A binder for this site has to fit a largely greasy helical surface and the loops beside it, while accommodating the polar side chains and backbone groups scattered among them. The target is the Lipocln_cytosolic_FA-bd_dom domain-containing protein of Rhabditophanes sp. KR3021, possibly one domain of it, and the binder is a nanobody. Every structure and binding outcome here is computed, not measured.

Target sequence: MEAFEGSWVNPEIVNFEEYMKACGVSYVVRKLAANMKDKAIFVLYDAKRGKFTSESTFKNQSNEFILDEECVIETADGRKFYATFTFENGVLVERQRPFKDGGIPSTVWREVKGNKLIITLEAAGVKAIRTYTKQQ

Starting nanobody: QVQLVESGGGLVQAGGSLRLSCAASGSISIIDIMGWYRQAPGKERELVAAIDIDEGETYYADSVKGRFTISRDNAKNTVYLQMNSLKPEDTAVYYCAAFSLREGKIYWGQGTQVTVSS

Co-folded model of the target and the binder:
């Protein structure tokens, strides 16, 4: 997981508004979140624990995790989940289980390739991709 | 360019009410969403409420749902935040914001202080 450490900027965004729509995110929040680029910041405390931060003019949001332990996370658009993070073949996998009945589960894959952070998000058969570049 | 002028802040006792106003001027046609952020000392700025200018759909943070109401007067290009049942935790500088989605940009007011005493 050491490759994730640092700051990641200038995301190239594909299909994220449709992903949020599939997740039941409100129209106002979708418009605000879909068009605001963020800075993604990863702090790794040790081999199993870390923090992910998104900084943008829409909202700043931080979440901590421990690999293989279910935790509570809140997305920048205000949804809360029970999430389990696993590290599988160089990919950090976040599996989100909703708090509420009728909520939409989601899976997030994060992978570093060179100076790129590739984040793939899927819910209800809809995929989105956010590709960041490492901030020097 | 868009200019935002806030008013209505002040000191109020817990359980009381205040109404904030934000008048927009300049390039009004580029504004898609208006809203209110707040920032308490030592905390990050957070979105409190927002309204879609054309469709009127609203958003509220969980911490203010049922107590705060955002509304708009289209004729005056003004949005209001009615704050009821105020708590000391609502103490913050409140900023009006106007979002231009085509520009990917937020315009900010100068902020107005709201202080809720216990």
């Amino acid at each position: 997981m050491e490759a994730f450490e640092g700051s990641w900027v200038n995301p190239e965004i594909v299909n994220f508004e449709e992903y949020m729509k599939a997740c039941g995110v409100s129209y106002v929040v979708r418009k605000l979140a879909a068009n605001m680029k963020d800075k993604a910041i990863f702090v790794l405390y040790d081999a199993k624990r870390g923090k992910f931060t998104s900084e943008s003019t829409f909202k700043n949001q931080s979440n901590e995790f421990i690999l293989d332990e279910e935790c509570v996370i809140e997305t920048a658009d205000g949804r809360k989940f029970y999430a389990t993070f696993t590290f599988e073949n160089g990919v950090l996998v976040e599996r989100q289980r909703p708090f509420k009945d009728g909520g939409i589960p989601s899976t997030v894959w994060r992978e570093v390739k060179g100076n790129k952070l590739i984040i793939t998000l899927e819910a209800a058969g809809v995929k989105a991709i956010r590709t960041y570049t490492k901030q020097q | 360019q868009v200019q935002l002028v806030e008013s209505g802040g002040g000191l109020v006792q817990a359980g009381g009410s205040l109404r904030l106003s934000c008048a927009a001027s300049g390039s009004i046609s580029i504004i898609d969403i208006m809203g209110w952020y707040r920032q308490a000392p030592g905390k990050e700025r957070e979105l409190v409420a927002a309204i879609d200018i054309d469709e009127g759909e609203t958003y509220y943070a969980d911490s203010v749902k049922g107590r705060f109401t955002i509304s708009r007067d289209n004729a005056k290009n003004t949005v209001y935040l009615q704050m009821n049942s105020l708590k000391p935790e609502d103490t913050a500088v409140y900023y009006c914001a106007a979002f231009s989605l085509r520009e990917g940009k937020i315009y900010w007011g100068q902020g107005t202080q709201v202080t809720v005493s216990s």

Numbering is sequential along each chain, without an antibody scheme. Initially, the binder's CDR loops meet the target's helical stretch from Tyr27 to Leu32, along with loop residues Met36 and Thr57. Binder framework residue Tyr37 hydrogen-bonds to the backbone of target Phe58. Each mutant is compared with the parent sequence, meaning the best design so far.

## Positions 50 and 104

Q: What happens when A50V in CDR2 is paired with G104L in CDR3?

A: Predicted affinity is essentially unchanged. The larger side chains turn glancing contacts into closer ones, Val50 with target Val28 and Leu104 with target Asn35. Binder Tyr59 also gains a hydrogen bond to the backbone of target Asp77. The added contacts bring no clear benefit, and the parent sequence stays.

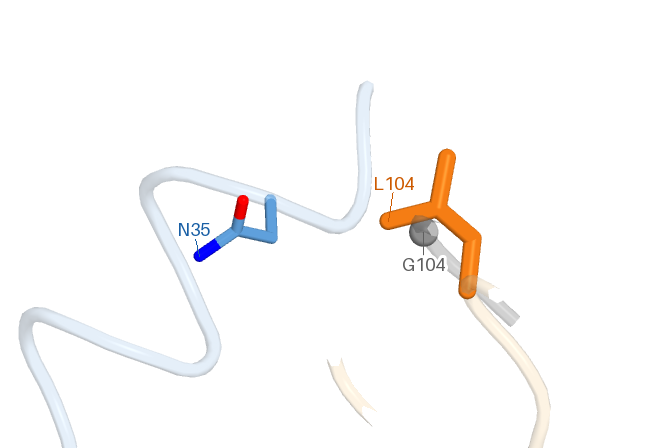
G104L beside target Asn35, with the old side chain gray, the new one orange and target residues blue. Here and below, any dashes link polar atoms that lie close in one sampled model; the discussion ignores those that don't recur across predictions.

## Positions 57 and 106

Q: How do E57Y in CDR2 and I106M in CDR3 fare together?

A: Predicted affinity increases, and both swaps are carried forward. Binder Glu57 touches target Tyr27 and Val28 and hydrogen-bonds to the Tyr27 backbone. Tyr57 keeps only the packing against Tyr27, which binder Asp52 now joins. Met106 retains target Met36 but loses target Thr57. An aromatic ring may suit Tyr27 better than a carboxylate does, though neither swap can be credited separately.

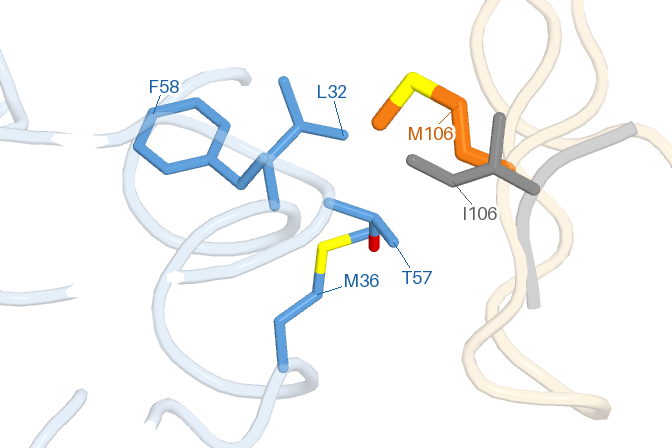
I106M with target Leu32, Met36, Thr57 and Phe58.

## Positions 99 and 104

Q: What do two CDR3 tyrosines, F99Y and G104Y, do?

A: The mutant holds level in predicted affinity and is not adopted. Binder Phe99 lies against target Leu32, Asn35 and Met36, whereas Tyr99 keeps only Leu32. Tyr104 settles against Asn35, which glycine merely brushes. A loss and a gain may be cancelling out.

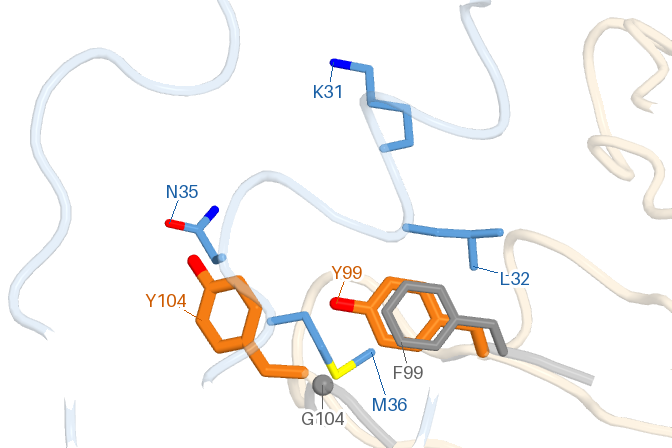
F99Y and G104Y with target Lys31, Leu32, Asn35 and Met36.

## Positions 57 and 99

Q: Suppose Y57T and F99M replace two rings at once?

A: Predicted affinity decreases. Binder Thr57 keeps target Tyr27 and adds Val28, while Met99 holds target Leu32 but gives up Asn35 and Met36. Broad, rigid rings may cover these surfaces better, but either swap could be responsible.

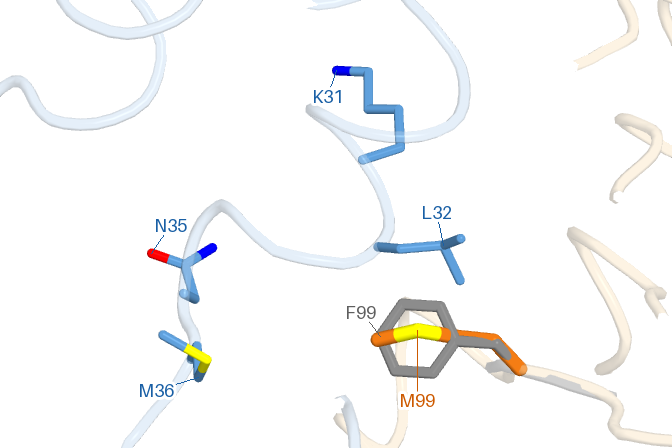
F99M with target Lys31, Leu32, Asn35 and Met36.

## Position 33

Q: What is the effect of I33Y in CDR1?

A: Predicted affinity decreases sharply. In the parent sequence, Ile33 nestles against target Val28 and Leu32, a nonpolar pair on the helix. The mutant cannot be placed reliably on the target, so its contacts are unknown. Tyrosine is plausibly too bulky for this spot.

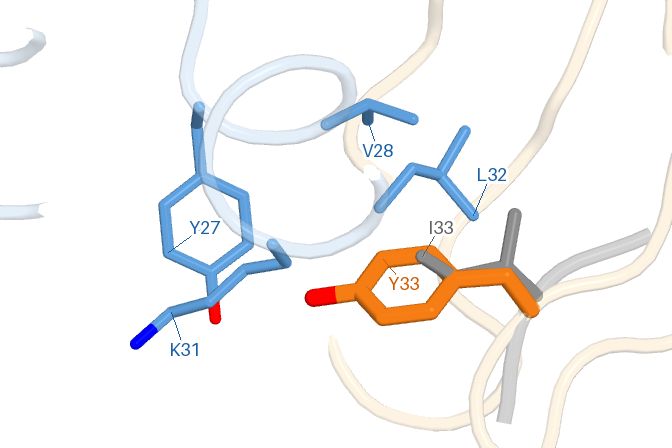
I33Y with target Tyr27, Val28, Lys31 and Leu32.

## Position 99

Q: How does the polar swap F99Q behave?

A: It decreases predicted affinity. Gln99 still touches target Leu32 and hydrogen-bonds to its backbone, but loses Asn35 and Met36. Elsewhere, binder Ile33 reaches target Lys31 and binder Leu47 reaches target Phe58, while Tyr37 loses its hydrogen bond to Phe58. The new polar contact apparently cannot make up for the ring's coverage and the disturbed framework.

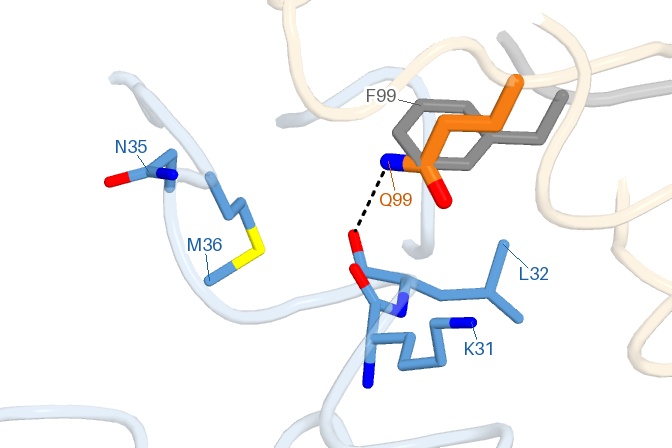
F99Q with target Lys31, Leu32, Asn35 and Met36.

## Position 106

Q: What follows from shortening a CDR3 side chain with M106V?

A: An increase in predicted affinity follows, and Val106 joins the parent sequence. The contact moves from target Met36 to target Thr57. A compact, branched side chain may fit beside that loop more neatly than flexible methionine, with less motion to give up on binding.

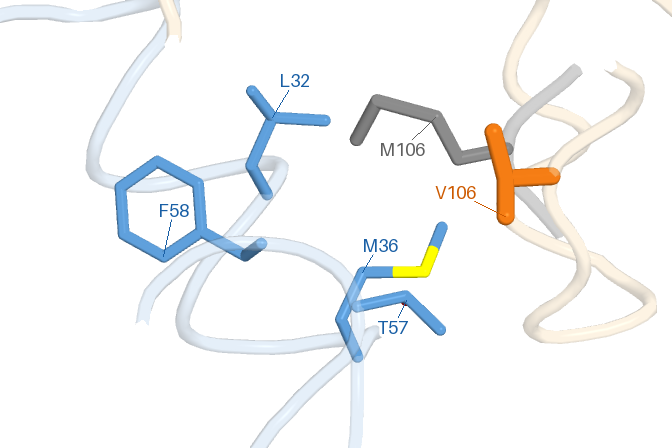
M106V with target Leu32, Met36, Thr57 and Phe58.

## Positions 33 and 106

Q: What about histidine in two places, I33H and V106H?

A: The decrease in predicted affinity is large. Binder Ile33 normally meets target Val28 and Leu32, and Val106 meets target Thr57, but this mutant yields no trustworthy binding arrangement. Polar rings may be poor substitutes for branched hydrocarbons here, although the blame cannot be divided.

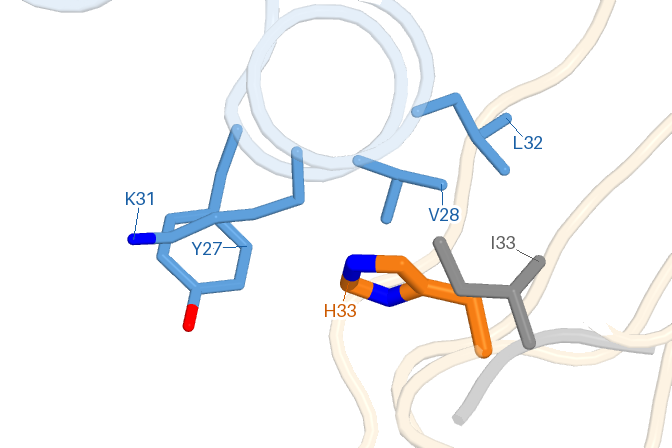
I33H with target Tyr27, Val28, Lys31 and Leu32.

## Positions 55 and 59

Q: How does CDR2 respond to E55D with Y59L?

A: Predicted affinity decreases steeply. In the parent sequence, Glu55 only grazes target Tyr27, while Tyr59 rests on target Val28 and Val29. With both side chains smaller, the model finds no dependable placement, so there are no new contacts to explain the loss.

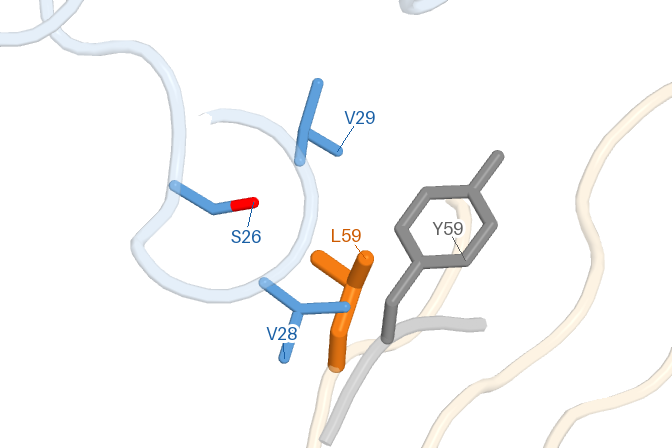
Y59L with target Ser26, Val28 and Val29.

## Position 59

Q: And Y59L on its own?

A: Predicted affinity decreases, though less severely. Leu59 touches the same target residues as tyrosine, Val28 and Val29, so contact partners do not explain the result. A flat ring may simply cover them better. The larger loss in the double mutant suggests that E55D adds harm in that combination.

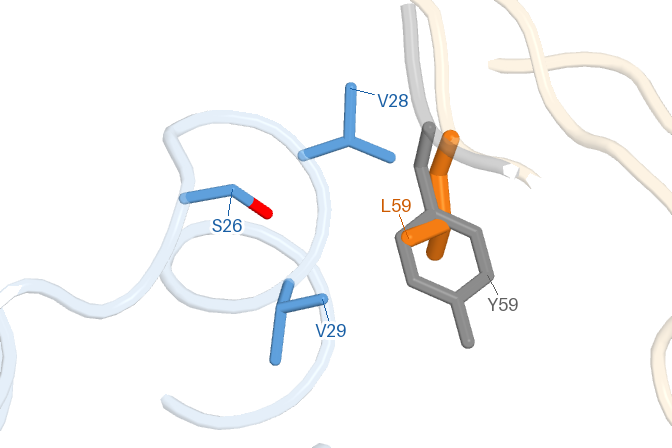
Y59L alone, with target Ser26, Val28 and Val29.

## Positions 33 and 105

Q: What comes of two conservative swaps, I33V and K105R?

A: Together they decrease predicted affinity. Val33, one carbon shorter than isoleucine, keeps target Leu32 but no longer reaches Val28. In CDR3, Lys105 skims target Met36, whereas Arg105 makes no lasting contact. Losing Val28 is a plausible cause, but that swap is not isolated.

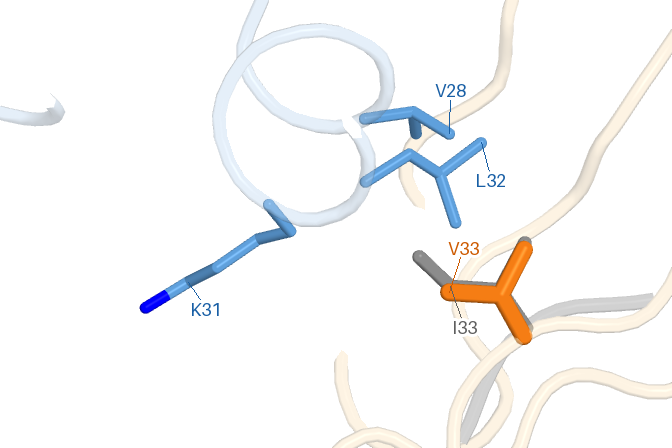
I33V with target Val28, Lys31 and Leu32.

## Position 101

Q: What does L101Q do in CDR3?

A: Predicted affinity decreases by a wide margin. Leu101 sits against target Lys31 and Asn35, which Gln101 only brushes. Binder Ile33 gains contact with Lys31 and binder Tyr37 with target Phe58, but Val106 loses target Thr57. Although Lys31 and Asn35 have polar tips, their carbon stems may be what leucine exploits.

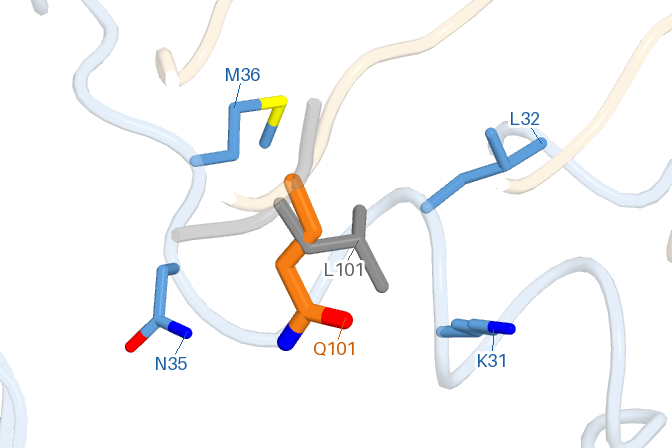
L101Q with target Lys31, Leu32, Asn35 and Met36.

## Position 104

Q: How does G104I compare with the parent sequence?

A: Its predicted affinity decreases. Like glycine, Ile104 makes only faint contact with target Asn35 and Met36, so the contacts offer no explanation. Branching next to the backbone might strain the loop, which would fit the milder results of the mutants carrying leucine or tyrosine here.

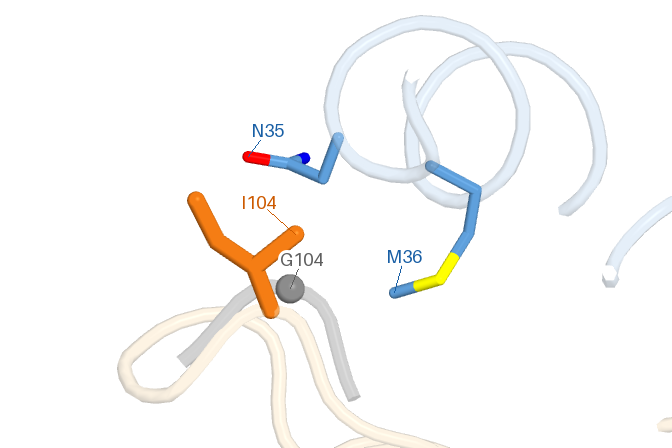
G104I with target Asn35 and Met36.

## Positions 57 and 104

Q: What results from combining Y57A and G104S?

A: The result is a decrease in predicted affinity. Ala57 still touches target Tyr27, with only a methyl group in place of a ring. Ser104 replaces glycine's light contacts with a hydrogen bond to the backbone of target Asn35. Lost aromatic surface may outweigh that bond, though serine could carry its own cost.

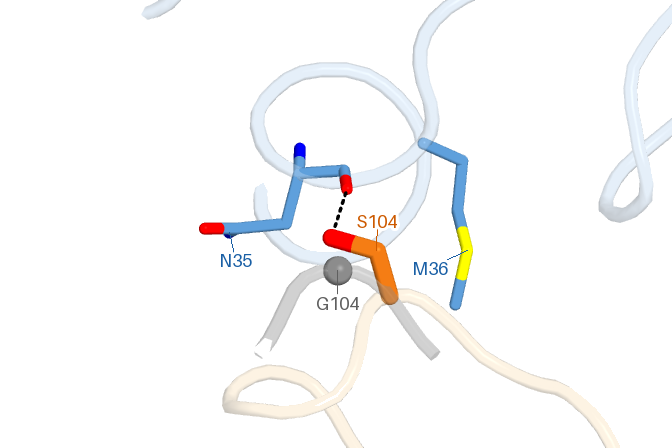
G104S with target Asn35 and Met36.

## Positions 54 and 55

Q: What happens with the neighboring CDR2 swaps D54E and E55Y?

A: Predicted affinity increases, and both swaps are kept. Neither Asp54 nor Glu54 engages the target consistently, and Tyr55, like Glu55, only grazes target Tyr27. The contacts leave the gain unexplained. Removing a negative charge or reshaping the loop might help, but the swaps are not separated.

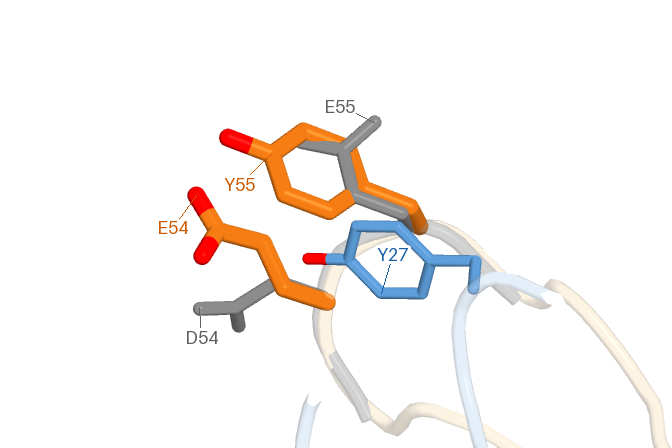
E55Y and D54E with target Tyr27.

## The resulting design

The best design combines D54E, E55Y, E57Y and I106V, the last reached by way of methionine. Its predicted affinity is far above that of the starting nanobody, and its interface is modelled with confidence.

Final nanobody: QVQLVESGGGLVQAGGSLRLSCAASGSISIIDIMGWYRQAPGKERELVAAIDIEYGYTYYADSVKGRFTISRDNAKNTVYLQMNSLKPEDTAVYYCAAFSLREGKVYWGQGTQVTVSS

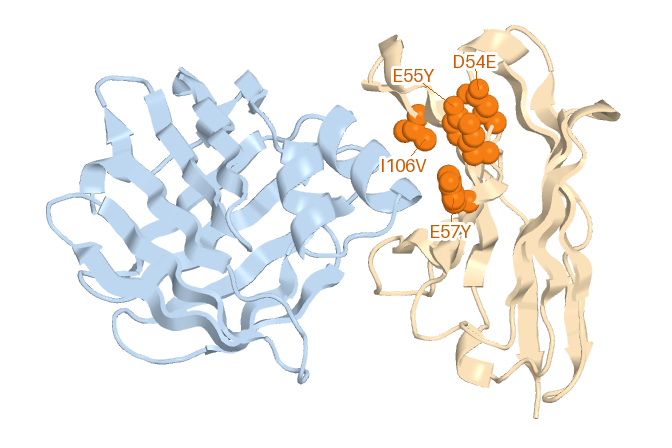
The whole final complex, with the target pale blue, the binder pale orange and side chains that differ from the start as orange spheres.

## What the target wants

The predictions favor close, mostly nonpolar packing along the target's helix. Binder position 33 suits isoleucine against target Val28 and Leu32, position 101 leucine against Lys31 and Asn35, and position 99 phenylalanine across Leu32 and Met36. Tyrosine is favored over leucine at 59, against Val28 and Val29. Tyrosine at 57, alongside Asp52, covers target Tyr27, though its support comes only from paired swaps.

Away from the helix, the predictions favor valine over methionine at 106, beside target Thr57, and the best design retains binder Tyr37's hydrogen bond to the Phe58 backbone. Glu54 with Tyr55 is favored as a pair, and no tested mutant improves on glycine at 104.

The predictions argue against a bulky ring at 33, glutamine at 99 or 101, and isoleucine at 104. They also caution against trading away packed surface for a new hydrogen bond, since none of the mutants that gains one increases predicted affinity.